# Fitting a nanobody to human Grifin

This site on human Grifin (GRIFIN) poses a problem of mixed chemistry. Its strands and loops place basic and acidic side chains beside aromatic and aliphatic ones, so a binder must cover nonpolar surface without leaving buried charges unpaired.

Target sequence: MAVQSKAFCAGGLAPGWKLLVQGHADSGEDRFETNFLLETGDIAFHIKPRFSSATVVGNAFQYGRWGPEQVSSIFPLAPGEPFEIEVSWDAEHFHVYAPEHKVLQFPCRQRPLGATTRVRVLSDHCLAQVELAKRGLSWGDRGY

Starting nanobody (VHH) sequence: QVQLVESGGALVQPGGSLRLSCAASGFTFSSHDMRWYRQAPGKEREWVAYIGDDSGFTGYEDSVKGRFTISRDDARNTVYLQMNSLKPEDTAVYYCAKFYWNYRGFDYWGQGTQVTVSS

In silico complex, binder last:
Amino acid sequence: MAVQSKAFCAGGLAPGWKLLVQGHADSGEDRFETNFLLETGDIAFHIKPRFSSATVVGNAFQYGRWGPEQVSSIFPLAPGEPFEIEVSWDAEHFHVYAPEHKVLQFPCRQRPLGATTRVRVLSDHCLAQVELAKRGLSWGDRGY
Amino acid sequence: QVQLVESGGALVQPGGSLRLSCAASGFTFSSHDMRWYRQAPGKEREWVAYIGDDSGFTGYEDSVKGRFTISRDDARNTVYLQMNSLKPEDTAVYYCAKFYWNYRGFDYWGQGTQVTVSS
């Protein structure tokens, strides 16, 4: 049974914030994804690890259709292991990290980020934490 | 198995109103976004309206804004499209759609219901 976590970002996504997802990869199922949505149902950023190909996919859904995929071969999940994925954004890109890895950099296809007000995580994996937080921006700050 | 069954299409005069229904089965309806599309003869299928699994979120293609209203009844597993101030340009086969949660799943479409707006 899929588990959903939802957040509403009044005023939309702001630069300098991040989404942290921590969980445990209970299976090799491809049912884990995160969507950053506009109220209209468009998806500014869709990110999905694919266990079947050991890749992480980024895309956007605009005007009722998917755009071209961006695919990373950096795959930070393993069945039976805990995982951590962090998504951050600025005015120009979404950035995806795992511990010790930059996974994907996805150019924003929709503007402004303020129109993106919903975050939704769907997972067949056990999720320990789903959190929106302000990211540190100085050399002394650490992403958690 | 997923099934989507549209109904309510009819012949109506310009300026008229019509309410379409889409009965859904084979999945947890309340956890899924639903969309209406339409296809006029010789044209590509186009998006019309969106409703989130939280019915507080709706979106509309520009040409139908203010005239069409999407709604859902999770207890009856049904999505609706209320169409007011109909124009000949709204003539099409209307489909409801369920896009799969993950990007690689199957998209599911109903068989469609014909709406004809003519004097």

All structures and effects on binding here come from computation, not experiment. Residues are numbered sequentially along each chain, without an antibody numbering scheme. Each trial mutates the baseline, meaning the best design so far.

## Trial 1: F57V

Problem: Should you expect F57V to boost binding?

Solution: No, expect a large decline. In the binder's CDR2, F57 rests against target F8, E39 and R118. With valine, the binder has no reliably modelled placement, probably because a short, branched side chain cannot span the surface that the ring covers. The starting design remains the baseline.

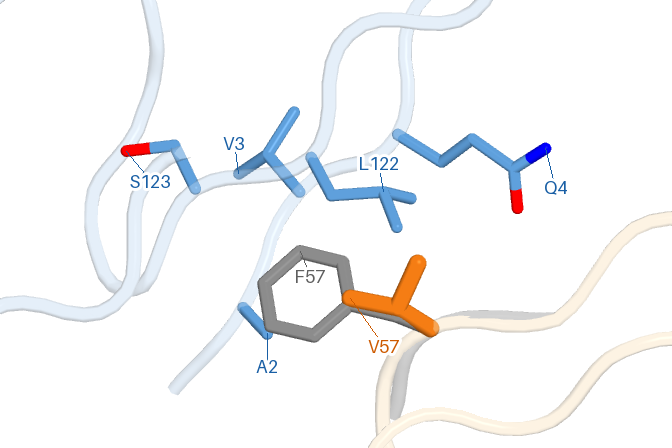
F57V, with the old binder overlaid on the new pose: old side chain gray, new one orange, and target A2, V3, Q4, L122 and S123 blue. Dashes in these pictures mark polar contacts in a single prediction; the text counts only contacts that most of the models share.

## Trial 2: G52S/D53E/G59S

Problem: Does the G52S/D53E/G59S variant lose or gain affinity relative to the baseline?

Solution: It gains predicted affinity and becomes the baseline. In CDR2, E53 keeps the aspartate's salt bridges to target K6 and R120, and its longer chain also packs against R120. Binder S59 packs against target T40 and hydrogen-bonds to its backbone, where glycine only grazes it. Binder position 52 just brushes target R118 either way.

Elsewhere, binder F99 gains contact with target W66, and binder N102 loses its backbone hydrogen bond to target E33. A closer fit at binder positions 53 and 59 may explain the gain, but no mutation is tested alone.

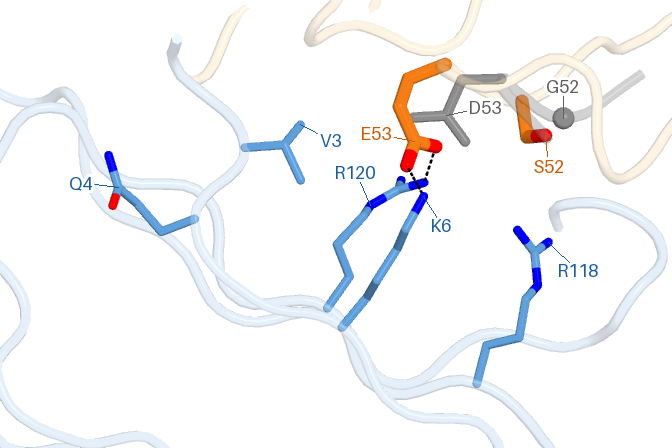
D53E and G52S, with target V3, Q4, K6, R118 and R120.

## Trial 3: Y50W/S59T

Problem: Does Y50W/S59T strengthen or weaken the complex with Grifin?

Solution: It is predicted to weaken the complex greatly and is dropped. Binder Y50, in CDR2, lies against target T40 and G41 and hydrogen-bonds to R118, while binder S59 also engages T40. The variant has no dependable pose. Tryptophan lacks the tyrosine hydroxyl, and both replacements add bulk, so a lost bond or crowding could be responsible.

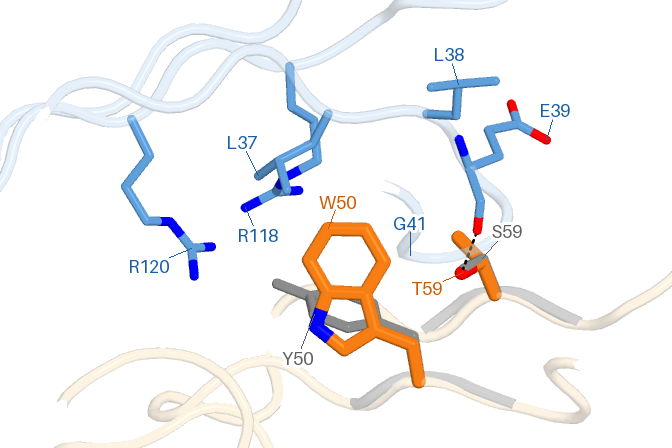
Y50W/S59T, old binder overlaid on the new pose, with target L37, E39, G41, R118 and R120.

## Trial 4: D33N

Problem: Is D33N likely to boost binding?

Solution: No, a steep decline is predicted, so the aspartate stays. Binder D33, in CDR1, forms a salt bridge with target R120. Asparagine is similar in size but neutral, and the variant cannot be placed with confidence. This suggests that the charge itself matters.

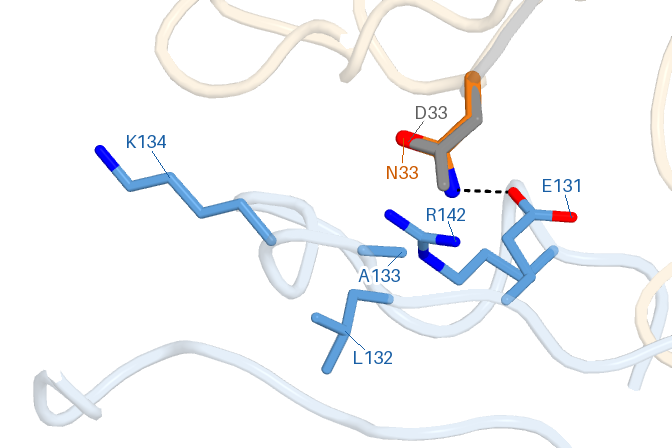
D33N, old binder overlaid on the new pose, with target E131, L132, A133, K134 and R142.

## Trial 5: R35K/E53D/S59G

Problem: Can you tell whether R35K/E53D/S59G loses or gains affinity?

Solution: It loses a great deal of predicted affinity, and the baseline stands. Binder R35, in CDR1, hydrogen-bonds to the backbone of target G41 and leans on F61, while binder E53 and S59 engage target K6, R120 and T40. No trustworthy pose emerges after the change.

Binder D53 and G59 both occur in the starting design, which has a defined interface, so suspicion falls on R35K, although it is not isolated. Lysine keeps the charge but lacks arginine's flat guanidinium group.

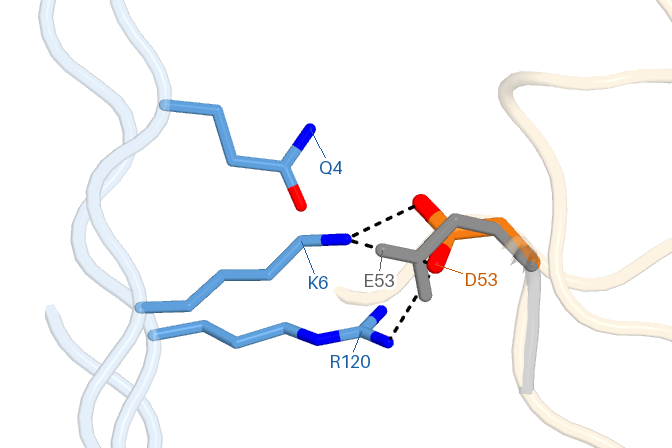
E53D, old binder overlaid on the new pose, with target Q4, K6 and R120.

## Trial 6: H32S

Problem: Does H32S strengthen or weaken the complex?

Solution: It is predicted to do neither, and H32 stays. Neither side chain at this CDR1 position touches the target consistently. Other contacts shift, perhaps cancelling out: binder W101, for example, gains a hydrogen bond to target E33 but loses its backbone bond to target K48.

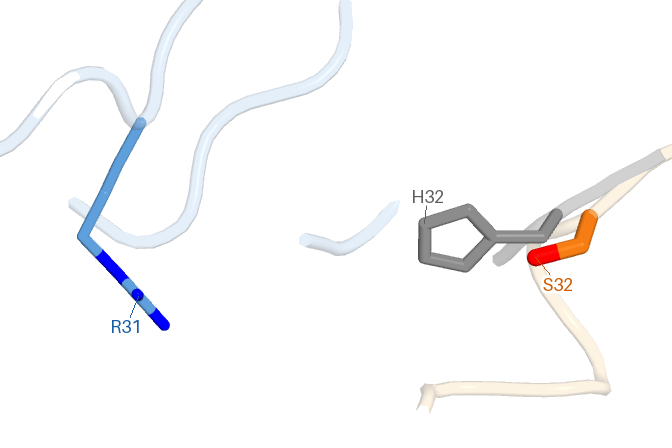
H32S, with target R31.

## Trial 7: N102D/Y103D

Problem: Should you expect N102D/Y103D to boost binding?

Solution: Yes, a large boost is predicted, and both CDR3 mutations join the baseline. Beforehand, binder N102 grazes target K48, and binder Y103 lies against target N59, W66 and E69. Afterwards the pose shifts: D102 packs against target R31, and D103 lightly touches target D30, R31, K48, P49, R50 and S52. Binder D107 gains a hydrogen bond to target W66, while binder F106 leaves target F61.

The added negative charge plausibly suits the target's basic R31, K48 and R50, although neither new aspartate forms a modelled salt bridge. The credit belongs to the pair.

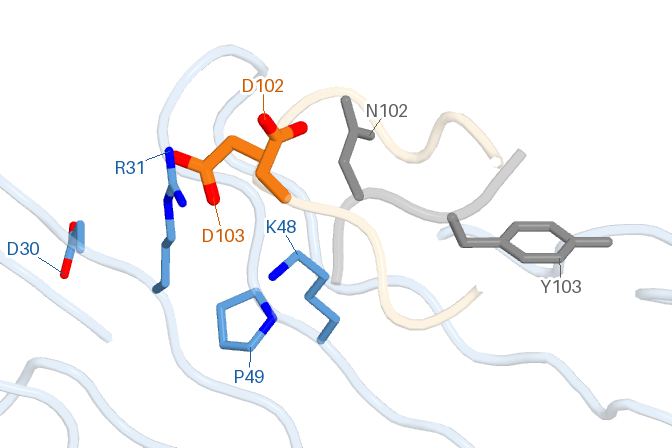
N102D/Y103D, old binder overlaid on the new pose, with target D30, R31, K48 and P49.

## Trial 8: S31K

Problem: Does the S31K variant lose or gain affinity?

Solution: Neither gain nor loss is predicted, so it is not kept. Binder S31, in CDR1, only skims target Q4 and L122. Lysine packs against both and against target A2, whose backbone it also hydrogen-bonds, but binder D102 loses contact with target R31. The cost of restraining a flexible, charged chain may offset the new contacts.

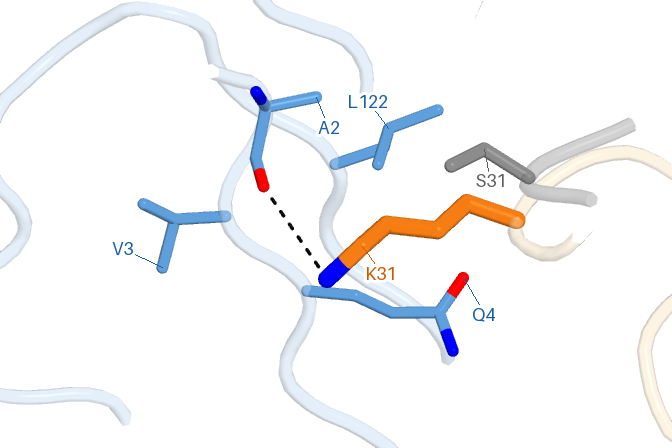
S31K, with target A2, V3, Q4 and L122.

## Trial 9: S59H

Problem: Does S59H make the complex stronger or weaker?

Solution: Neither, by prediction, and S59 stays. Histidine still rests against target T40 but gives up serine's hydrogen bond to that backbone. Gains elsewhere, including a salt bridge from binder E44 to target R65, may compensate.

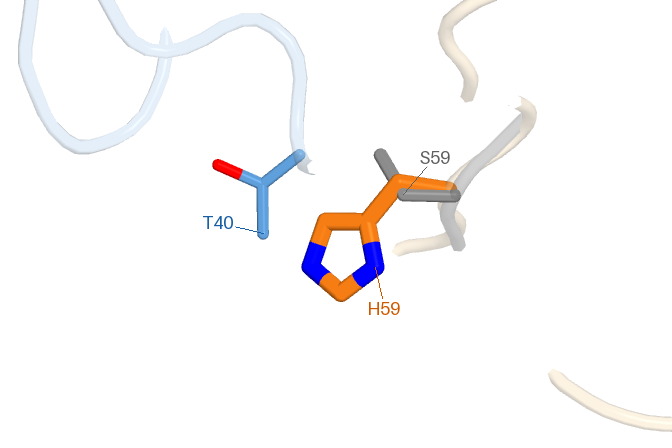
S59H, with target T40.

## Trial 10: S31F

Problem: Would you expect S31F to boost binding?

Solution: No, expect essentially no change, so the baseline holds. The ring covers target A2, V3, Q4 and L122, far more than serine reaches. However, binder D54 loses its salt bridge to target K6, and binder F57 parts from target F8. The gain in CDR1 may come at CDR2's expense.

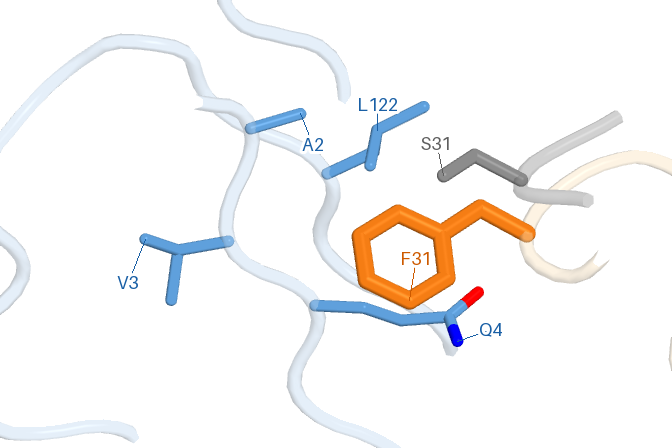
S31F, with target A2, V3, Q4 and L122.

## Trial 11: D33N

Problem: With D102 and D103 now in the binder, does D33N strengthen or weaken the complex?

Solution: It sharply weakens the modelled complex and is again discarded. The mutation removes the charge that pairs with target R120, and the binder's placement becomes uncertain. Extra acids in CDR3 apparently cannot replace a well-positioned one in CDR1.

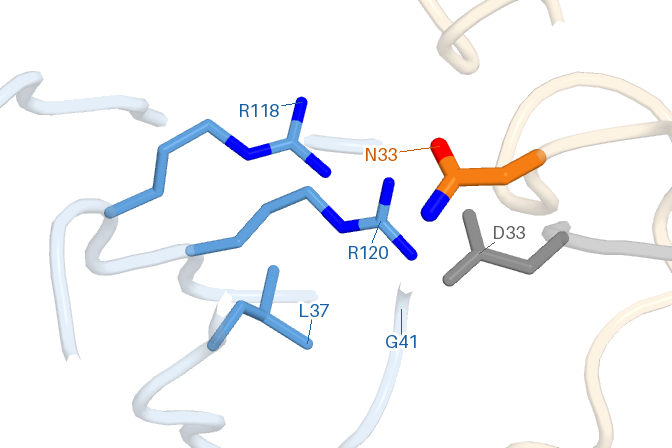
D33N, with target L37, G41, R118 and R120.

## Trial 12: S31L

Problem: Relative to the baseline, does S31L lose or gain affinity?

Solution: It gains predicted affinity and is carried forward. Leucine replaces serine's glancing contacts with packing against target A2 and Q4, although binder D102 loses contact with target R31. An aliphatic chain may fit here without lysine's charge or phenylalanine's bulk. Contacts alone do not explain the ranking, since those residues also reach target A2 and Q4.

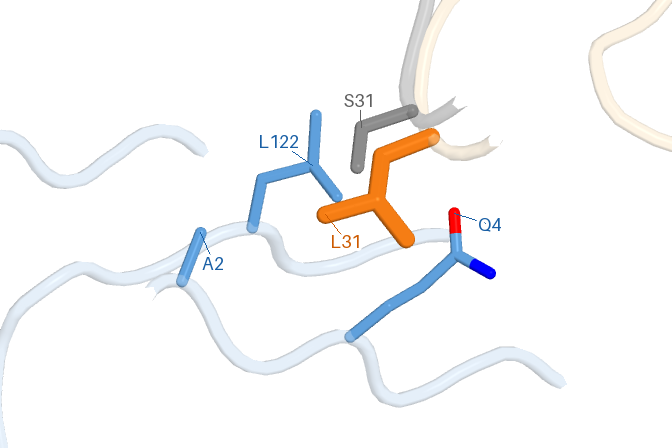
S31L, with target A2, Q4 and L122.

## Trial 13: W101Y/D107V

Problem: Does W101Y/D107V strengthen or weaken the complex?

Solution: It is predicted to weaken it, and neither CDR3 mutation is kept. Binder W101 sits against target R31, E33, L122 and S123. Tyrosine keeps the backbone hydrogen bond to target K48 but moves onto target H46, V57, N59, W66 and E69, hydrogen-bonding to N59 and E69. Binder V107 loses the aspartate's hydrogen bond to target W66 and scarcely reaches it. The vacated tryptophan site, the missing bond or both could explain the decline.

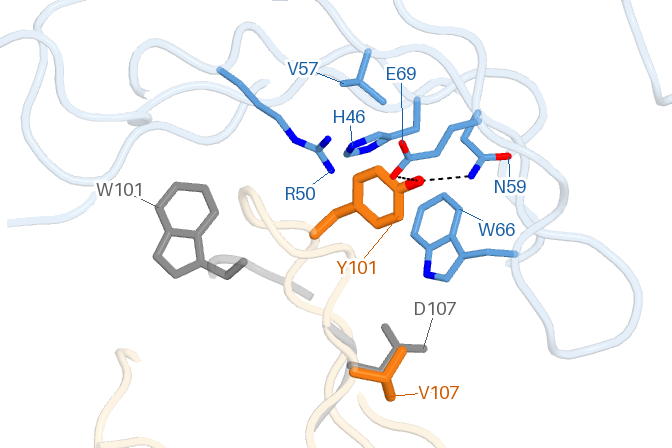
W101Y/D107V, old binder overlaid on the new pose, with target H46, R50, V57, N59, W66 and E69.

## Trial 14: L31I

Problem: Can you tell whether L31I loses or gains affinity?

Solution: Neither gain nor loss is expected, so L31 stays. Isoleucine keeps the packing against target A2 and Q4, and its backbone adds a hydrogen bond to target R120 without evident benefit. The two aliphatic side chains appear about equally suitable.

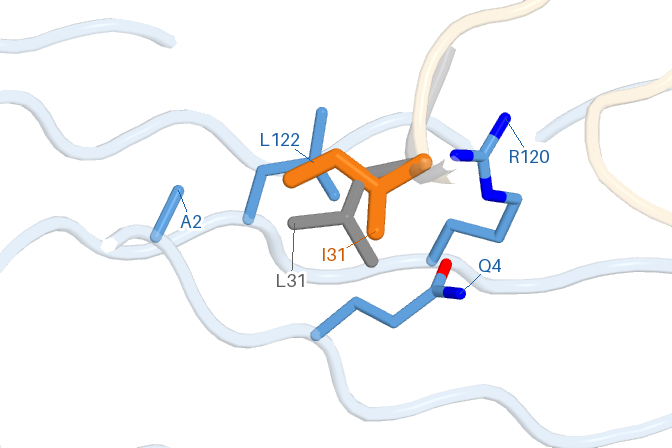
L31I, with target A2, Q4, R120 and L122.

## The best design and what Grifin favors

The best design is the trial 12 variant, which carries S31L/G52S/D53E/G59S/N102D/Y103D. Its interface is confidently modelled, and its predicted binding is far better than that of the start.

Final sequence: QVQLVESGGALVQPGGSLRLSCAASGFTFSLHDMRWYRQAPGKEREWVAYISEDSGFTSYEDSVKGRFTISRDDARNTVYLQMNSLKPEDTAVYYCAKFYWDDRGFDYWGQGTQVTVSS

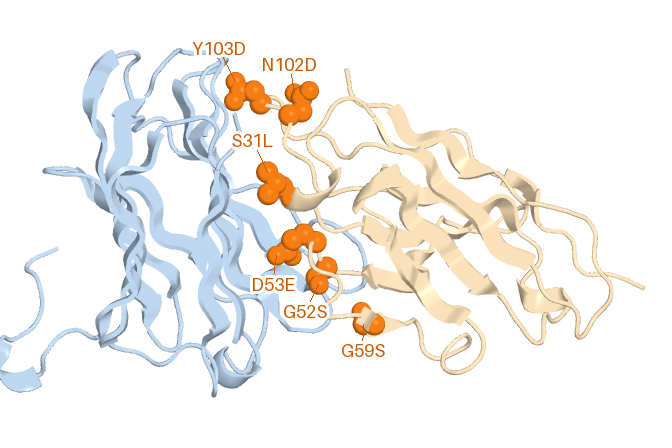
The whole final complex, with Grifin pale blue, the binder pale orange and side chains that differ from the start as orange spheres.

The predictions favor acidic side chains facing the target's K6, R118 and R120. Binder D33 has the clearest support, with E53 and D54 adding salt bridges. Nearby, they favor aromatic binder residues, F57 over target F8 and Y50 over T40 and G41, along with serine or histidine at binder position 59. Binder R35 anchors the backbone of target G41, and the binder's framework residues Y37 and W47 cover target G64. Leucine or isoleucine suits binder position 31.

In CDR3, the favored combination is W101, D107 and the D102/D103 pair. In the final model, binder D103 packs against target R50 and hydrogen-bonds to target F51 and S52, while binder F99 and Y100 cover target I43, H46 and W66.

The predictions argue against neutralizing binder D33 or shrinking F57, and against the combinations Y50W/S59T, R35K/E53D/S59G and W101Y/D107V. They also caution against adding contacts for their own sake, since a side chain that touches more of Grifin need not improve computed binding.